# Reading a minibinder's interface with ribosomal protein bS6

A methionine sits on a strand of bS6, a protein of the bacterial small ribosomal subunit, in a site that also offers aromatic rings, charged side chains and backbone available for pairing. Here an 83-residue minibinder is varied against that site, and each variant is compared with the best design so far. Every structure, and every verdict on whether a mutation strengthens, weakens or preserves binding, comes from computation and not from measurement.

Target sequence: MANNYETLVLLSPELAEDNRKEILSNLTSIVDREGGTMVETDDWGMRQLAYPVEKQTRGYYVRLVYTAPGALVAELERNIRITDGIYKFMTVKLAA

Starting binder: PRELIRITRDLLDAHPYFAVSEPRVTPLPGGLVELDLWIYKRSDEEVTITVNMGEFDANDPRVEDIVRAAVLDLRRELRERYR

Modelled complex:
Amino acid sequence: MANNYETLVLLSPELAEDNRKEILSNLTSIVDREGGTMVETDDWGMRQLAYPVEKQTRGYYVRLVYTAPGALVAELERNIRITDGIYKFMTVKLAA
Amino acid sequence: PRELIRITRDLLDAHPYFAVSEPRVTPLPGGLVELDLWIYKRSDEEVTITVNMGEFDANDPRVEDIVRAAVLDLRRELRERYR
């Protein structure tokens, strides 16, 4: 059964645009490969942070909106954790 | 590590709309720790939130204050975006 999800990732402000695109392309390909469907990629851009993360006061936020079976989310999050340049993330299972 | 878990639990359990399942602190090389949270709405609906707060330097004397600030910031964001 597919559910609606939103994953917000915080990317290093030191990544070049091409590096950010590569990271995001890898994440979206995981969604497609594992049986999900991307709905939206919502680029929030560079933001000031309320507290330092990895000694940075800024970070680049992107929100991924997708439908997926629950097992896909675990695989996506596993890949996020091992990706250099992603500092933190938050996944919300959205109400249907 | 146990102090960080306690700080996180105390701040989020006071939240009127959300409950925290069990905060997890994972040790990493170099004295760093990684903090993960699982949060759900108290009221009924199946809104489940998985949060990776990133890495914190467990040897930093300010680490408890930094985690407290991070958790309070998370609490405000959840209230604004997902209540």

In the starting model, the binder's third strand pairs with the target through backbone hydrogen bonds, from T48, T50 and N52 to target K93, T91 and F89 respectively. Binder I49 and V51 rest against the methionine, target M90. On the binder's second helix, A70 and D73 meet the target loop carrying Y51, while R81 and Y82 reach target E6. On its second strand, E34 and D36 form salt bridges with target R81. Keep the chains apart as you read, because each has both an R81 and an E77.

## N52H

The mutation under evaluation is N52H, and the result is predicted to bind far more loosely than the starting design. Binder N52 lies on the third strand, where it rests against target F89 and shares a backbone hydrogen bond with it. The histidine variant cannot be placed reliably on the target, so its contacts are unknown. Histidine has the same backbone groups as asparagine, which suggests that the trouble lies in the fit of its ring or its effect on the strand's shape.

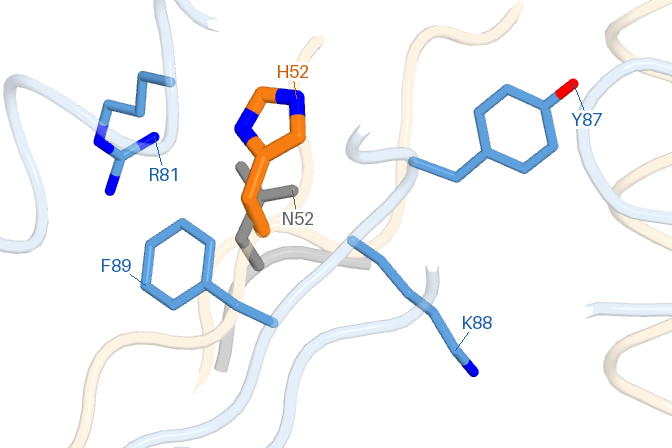
N52H is overlaid on the earlier design's pose, with the old side chain in gray, the new one in orange and target R81, Y87, K88 and F89 in blue. Here and below, any dashes link polar atoms that lie close in one sampled model; the discussion ignores those that don't recur across predictions.

## A70V

For the A70V variant, the predicted strength of binding shrinks sharply. A70, on the binder's second helix, sets its methyl group against target Y51, and with valine the model finds no dependable arrangement of the complex. The space beside the ring may be too tight for a branched side chain, and valine is also less suited to a helix than alanine.

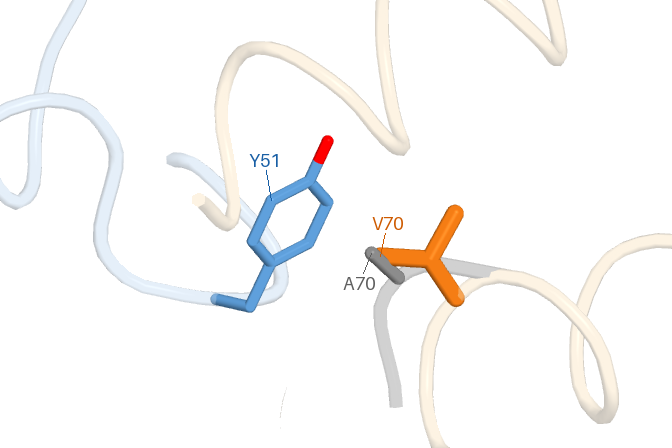
A70V is shown with target Y51, the variant overlaid on the earlier design's pose.

## N52W

What N52W produces is much weaker predicted binding. The asparagine's contact with target F89 gives way to a complex too uncertain to interpret. Tryptophan, like histidine, puts a rigid ring in place of a small amide, so crowding along the paired strands is a plausible cause in both cases.

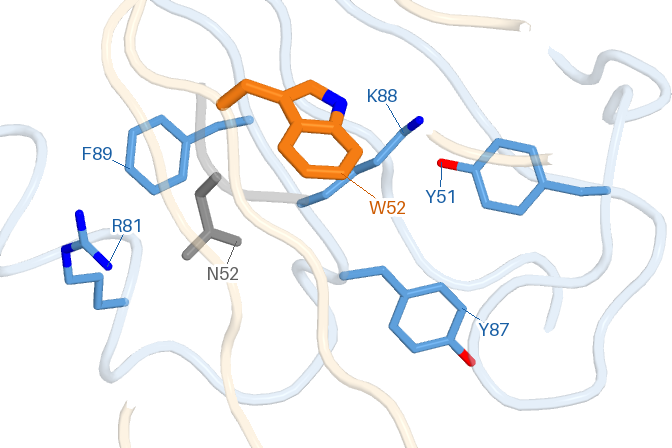
N52W is overlaid on the earlier design's pose, near target Y51, R81, Y87, K88 and F89.

## N52G/L78I

N52G/L78I, when placed in the starting design, shifts computed binding far in the unfavorable direction. Glycine removes the side chain beside target F89 and makes the strand more flexible. Isoleucine adds branching close to the backbone of the second helix, where L78 only grazes target M90. No trustworthy pose emerges, and either mutation could be responsible.

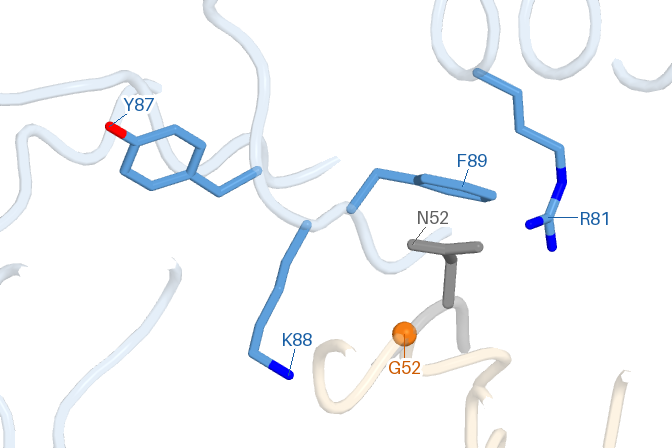
The N52G mutation is shown with target R81, Y87, K88 and F89.

## N52L/R81Y

Introducing N52L/R81Y into the binder greatly lowers its predicted affinity. Leucine is roughly the size of asparagine but lacks its polar amide. Tyrosine removes the charge of binder R81, which forms a salt bridge with target E6, leans on W44 and lies near the similarly charged R63. The new contacts cannot be established and the two effects cannot be separated, although the loss is in line with the other N52 replacements.

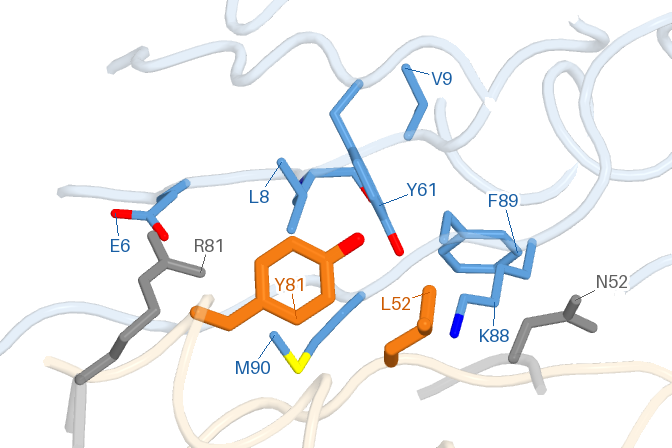
N52L/R81Y is overlaid on the earlier design's pose, with target E6, L8, V9, Y61, K88, F89 and M90.

## G54W

What the G54W variant does to modelled binding is reduce it severely. G54, on the binder's third strand, just brushes target Y87 and K88, and tryptophan leaves the binder without a well-defined position. There may be no room for so large a side chain, or the backbone may need a conformation that glycine adopts more easily.

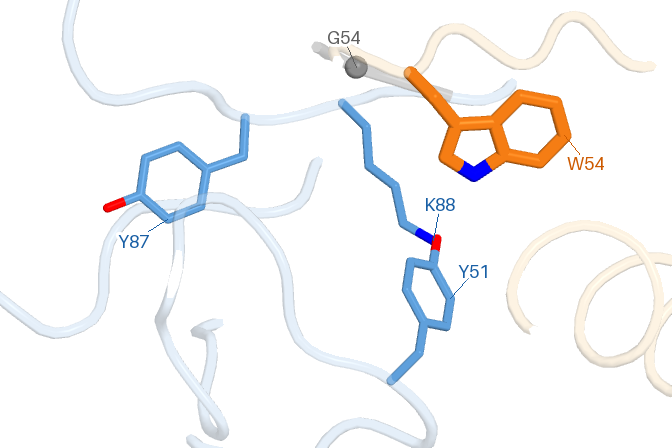
G54W is overlaid on the earlier design's pose, beside target Y51, Y87 and K88.

## D36Q

With D36Q, the resulting design is expected to be a far looser binder than the starting one. Binder D36 forms a salt bridge from the second strand to target R81. Glutamine can make hydrogen bonds but has no negative charge to offer the arginine. Losing that attraction is a likely explanation, though the variant's pose is too uncertain to confirm it.

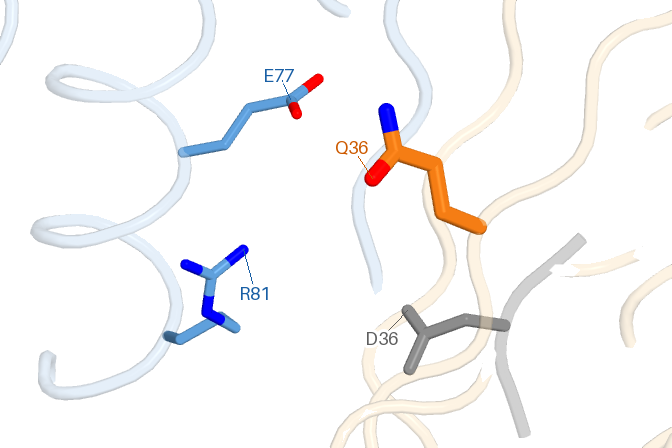
D36Q is shown with target E77 and R81.

## E34D/E55P

For E34D/E55P, computed binding strength falls steeply, and no reliable complex is found. Aspartate keeps the charge with which binder E34 engages target R81, but shortens its reach. Proline removes the acid near target E54, yet it also lacks a backbone amide hydrogen and tends to disrupt strands. Either change could account for the loss, and the starting design remains the best design so far.

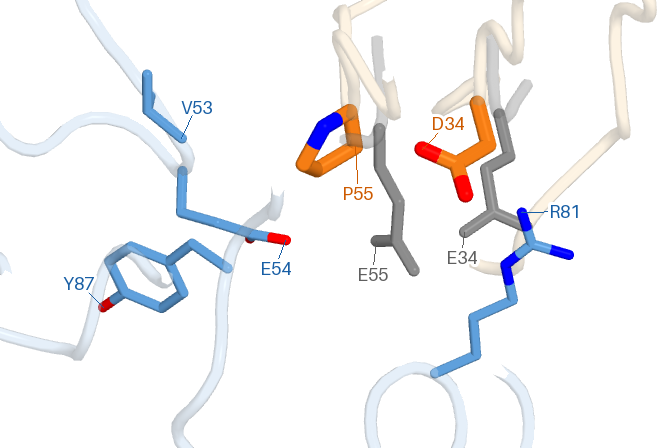
E34D/E55P is shown with target V53, E54, R81 and Y87.

## E55R

E55R produces tighter predicted binding and is carried forward. On the third strand, binder E55 holds a negative charge close to that of target E54. Arginine reverses the charge while making only glancing contact with target E54 and R81. Since no salt bridge appears, relief of repulsion is the more likely source of the gain.

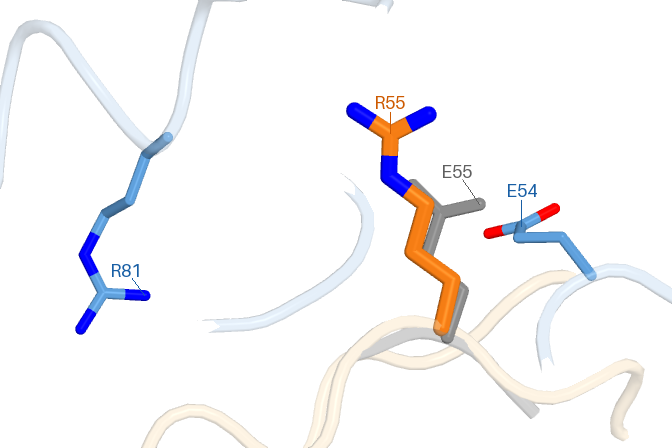
E55R is shown with target E54 and R81.

## R81H

R81H, when placed in the best design so far, leaves predicted binding about where it was, and is not kept. Binder R81 forms a salt bridge with target E6, whereas the shorter histidine has no lasting contact with the target. That bridge apparently contributes little, as can happen when charged groups are nearly as well satisfied by water as by each other.

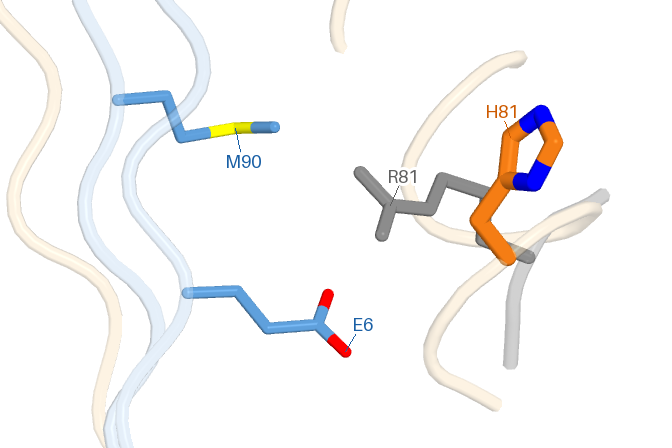
The binder's R81H is shown with target E6 and M90.

## D44E

Introducing D44E keeps the binder's computed affinity about the same, so aspartate stays. D44 lies in a binder loop and skims target A95, while glutamate finds no consistent partner. Elsewhere, binder E46 gains a salt bridge with target K93, and binder I66 settles against target P52. Additional contacts in a model do not necessarily bring a better prediction.

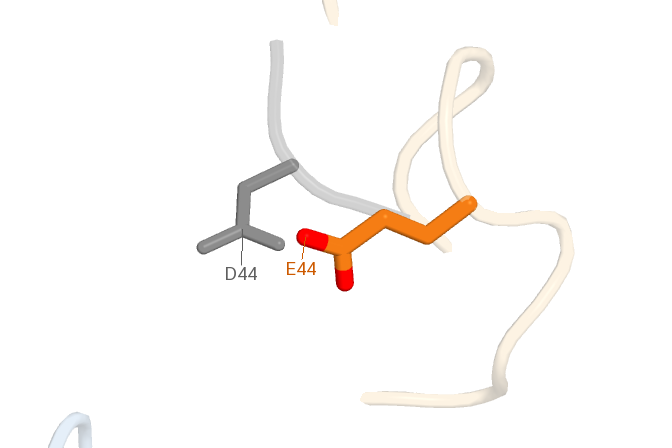
D44E is shown with the old binder overlaid on the new pose and no target residue near enough to draw.

## E77M

Relative to the best design so far, E77M improves predicted binding, and it joins E55R. Binder E77, on the second helix, is a charged residue in marginal contact with the nonpolar target residues L8 and M90. Methionine nestles against both, and its flexible, hydrophobic side chain probably suits that patch better. The salt bridge from binder R81 to target E6 disappears in this variant, another sign that it is dispensable.

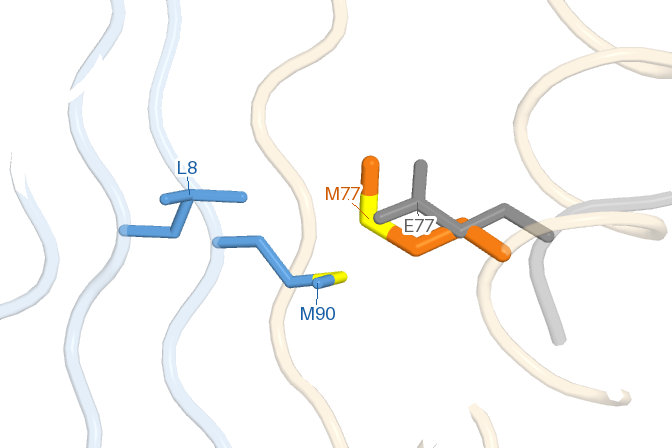
The binder's E77M is shown with target L8 and M90.

## M53V/Y82M

The variant under evaluation is M53V/Y82M, and it is predicted to bind far more loosely than the best design so far. At position 53 on the third strand, methionine and valine alike only graze target Y51 and K88. Binder Y82, however, hydrogen-bonds to target E6 and lies against V92 and L94, and methionine maintains none of this.

The rest of the interface shifts too. Binder T50 gains contact with target E77, N52 meets target K88, and R81 regains its salt bridge with target E6. Meanwhile binder V47, M77 and R81 lose their packing against target A95, L8 and W44 respectively. The contacts point toward the missing tyrosine, but neither mutation is tested alone.

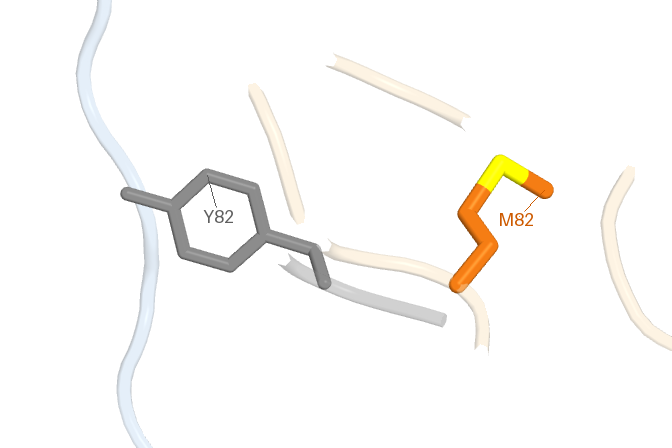
Y82M is shown with the old binder overlaid on the new pose and no target residue within drawing range.

## H15D

For the H15D variant, the predicted strength of binding grows, and the mutation is carried forward. Position 15 lies in a binder loop, where neither histidine nor aspartate has a persistent contact with the target. The contacts do not explain this gain.

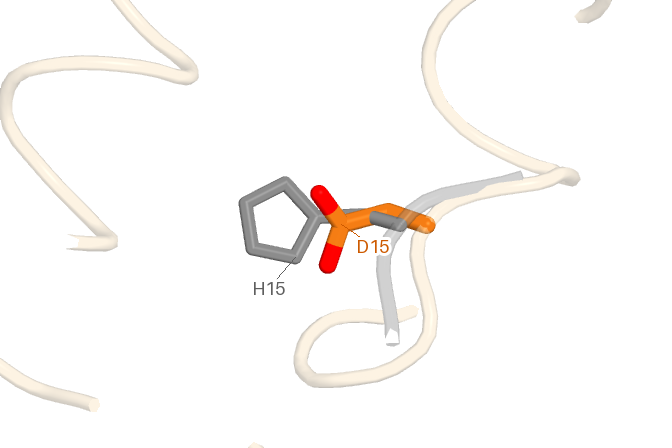
H15D is shown with no target residue close enough to appear.

## R81Q

What R81Q produces is essentially unaltered binding in the model, so arginine stays. Binder R81 now leans on target W44, close to the positive charge of target R63. Glutamine preserves the W44 contact and hydrogen-bonds to R63, while binder Y82 gains contact with target M90. The exchange looks chemically attractive, but together with R81H it suggests a tolerant position.

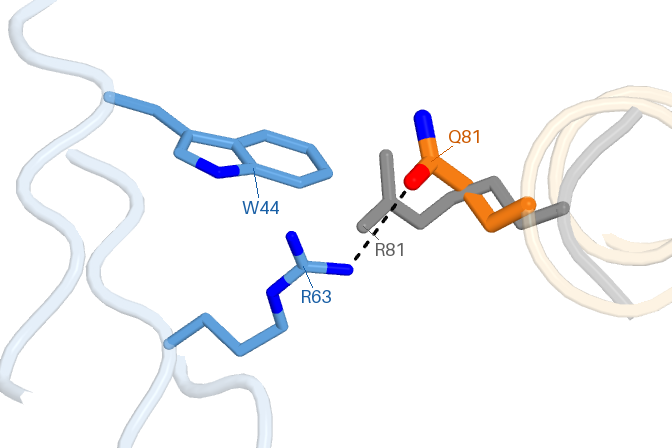
The binder's R81Q is shown with target W44 and R63.

## V20L/A69I

V20L/A69I, when placed in the best design so far, shifts predicted binding favorably, and both mutations are kept. On the second helix, A69 scarcely reaches target Y51, whereas isoleucine fits against both A50 and Y51. Position 20, on the first strand, makes no sustained target contact with either side chain. Binder Y82 also gains packing against target E6. Fuller nonpolar coverage of the target loop is a plausible explanation, though a contribution from V20L cannot be excluded.

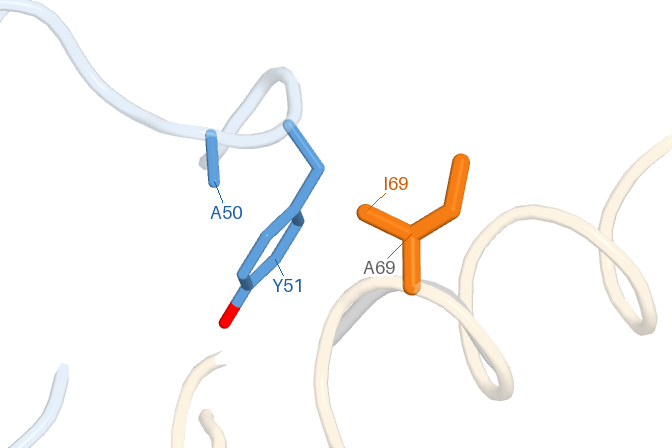
A69I is shown with target A50 and Y51.

## H15D/V20L/E55R/A69I/E77M

The best design overall carries H15D/V20L/E55R/A69I/E77M. It is predicted to bind far better than the starting design, and its interface is modelled with confidence.

Final binder: PRELIRITRDLLDADPYFALSEPRVTPLPGGLVELDLWIYKRSDEEVTITVNMGRFDANDPRVEDIVRIAVLDLRRMLRERYR

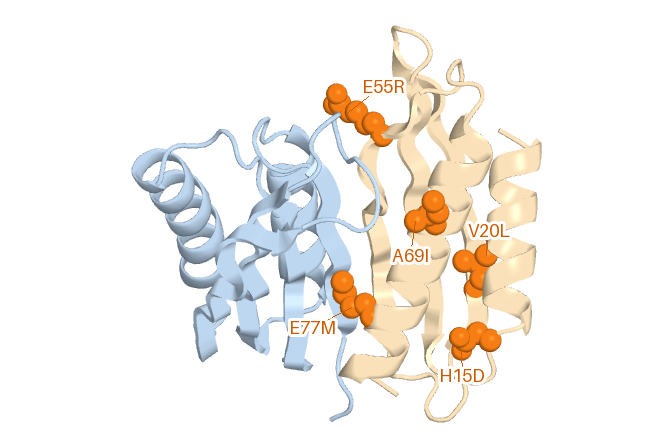
The whole final complex shows the target in pale blue and the binder in pale orange, with side chains that differ from the start as orange spheres.

## What bS6 wants from a binder

The predictions favor a binder strand whose positions 48, 50 and 52 pair with the backbone of target K93, T91 and F89, with hydrophobic side chains gathered around target M90. Binder I49, V51, M77 and L78 supply that cover, and methionine is preferred to glutamate at 77. Around target A50 and Y51, the favored design uses binder F56, I69, A70 and D73, combining a larger nonpolar side chain at 69 with a small one at 70.

Among polar features, the predictions favor keeping acids at binder 34 and 36 opposite target R81, and arginine over glutamate at 55, near target E54. They also support retaining binder Y82, which combines a hydrogen bond to target E6 with packing against V92 and L94. The evidence for positions 34, 69 and 82 comes only from paired mutations. Aspartate is favored at binder 15 for no visible reason, while positions 44 and 81 tolerate the single replacements tried.

The changes to avoid, by these predictions, are replacing binder N52, putting valine at 70 or a bulky ring at 54, and neutralizing D36. Proline in the pairing strand is also suspect. The favored binder keeps that strand intact, covers the nonpolar patches with side chains that fit, and avoids setting an acid beside target E54.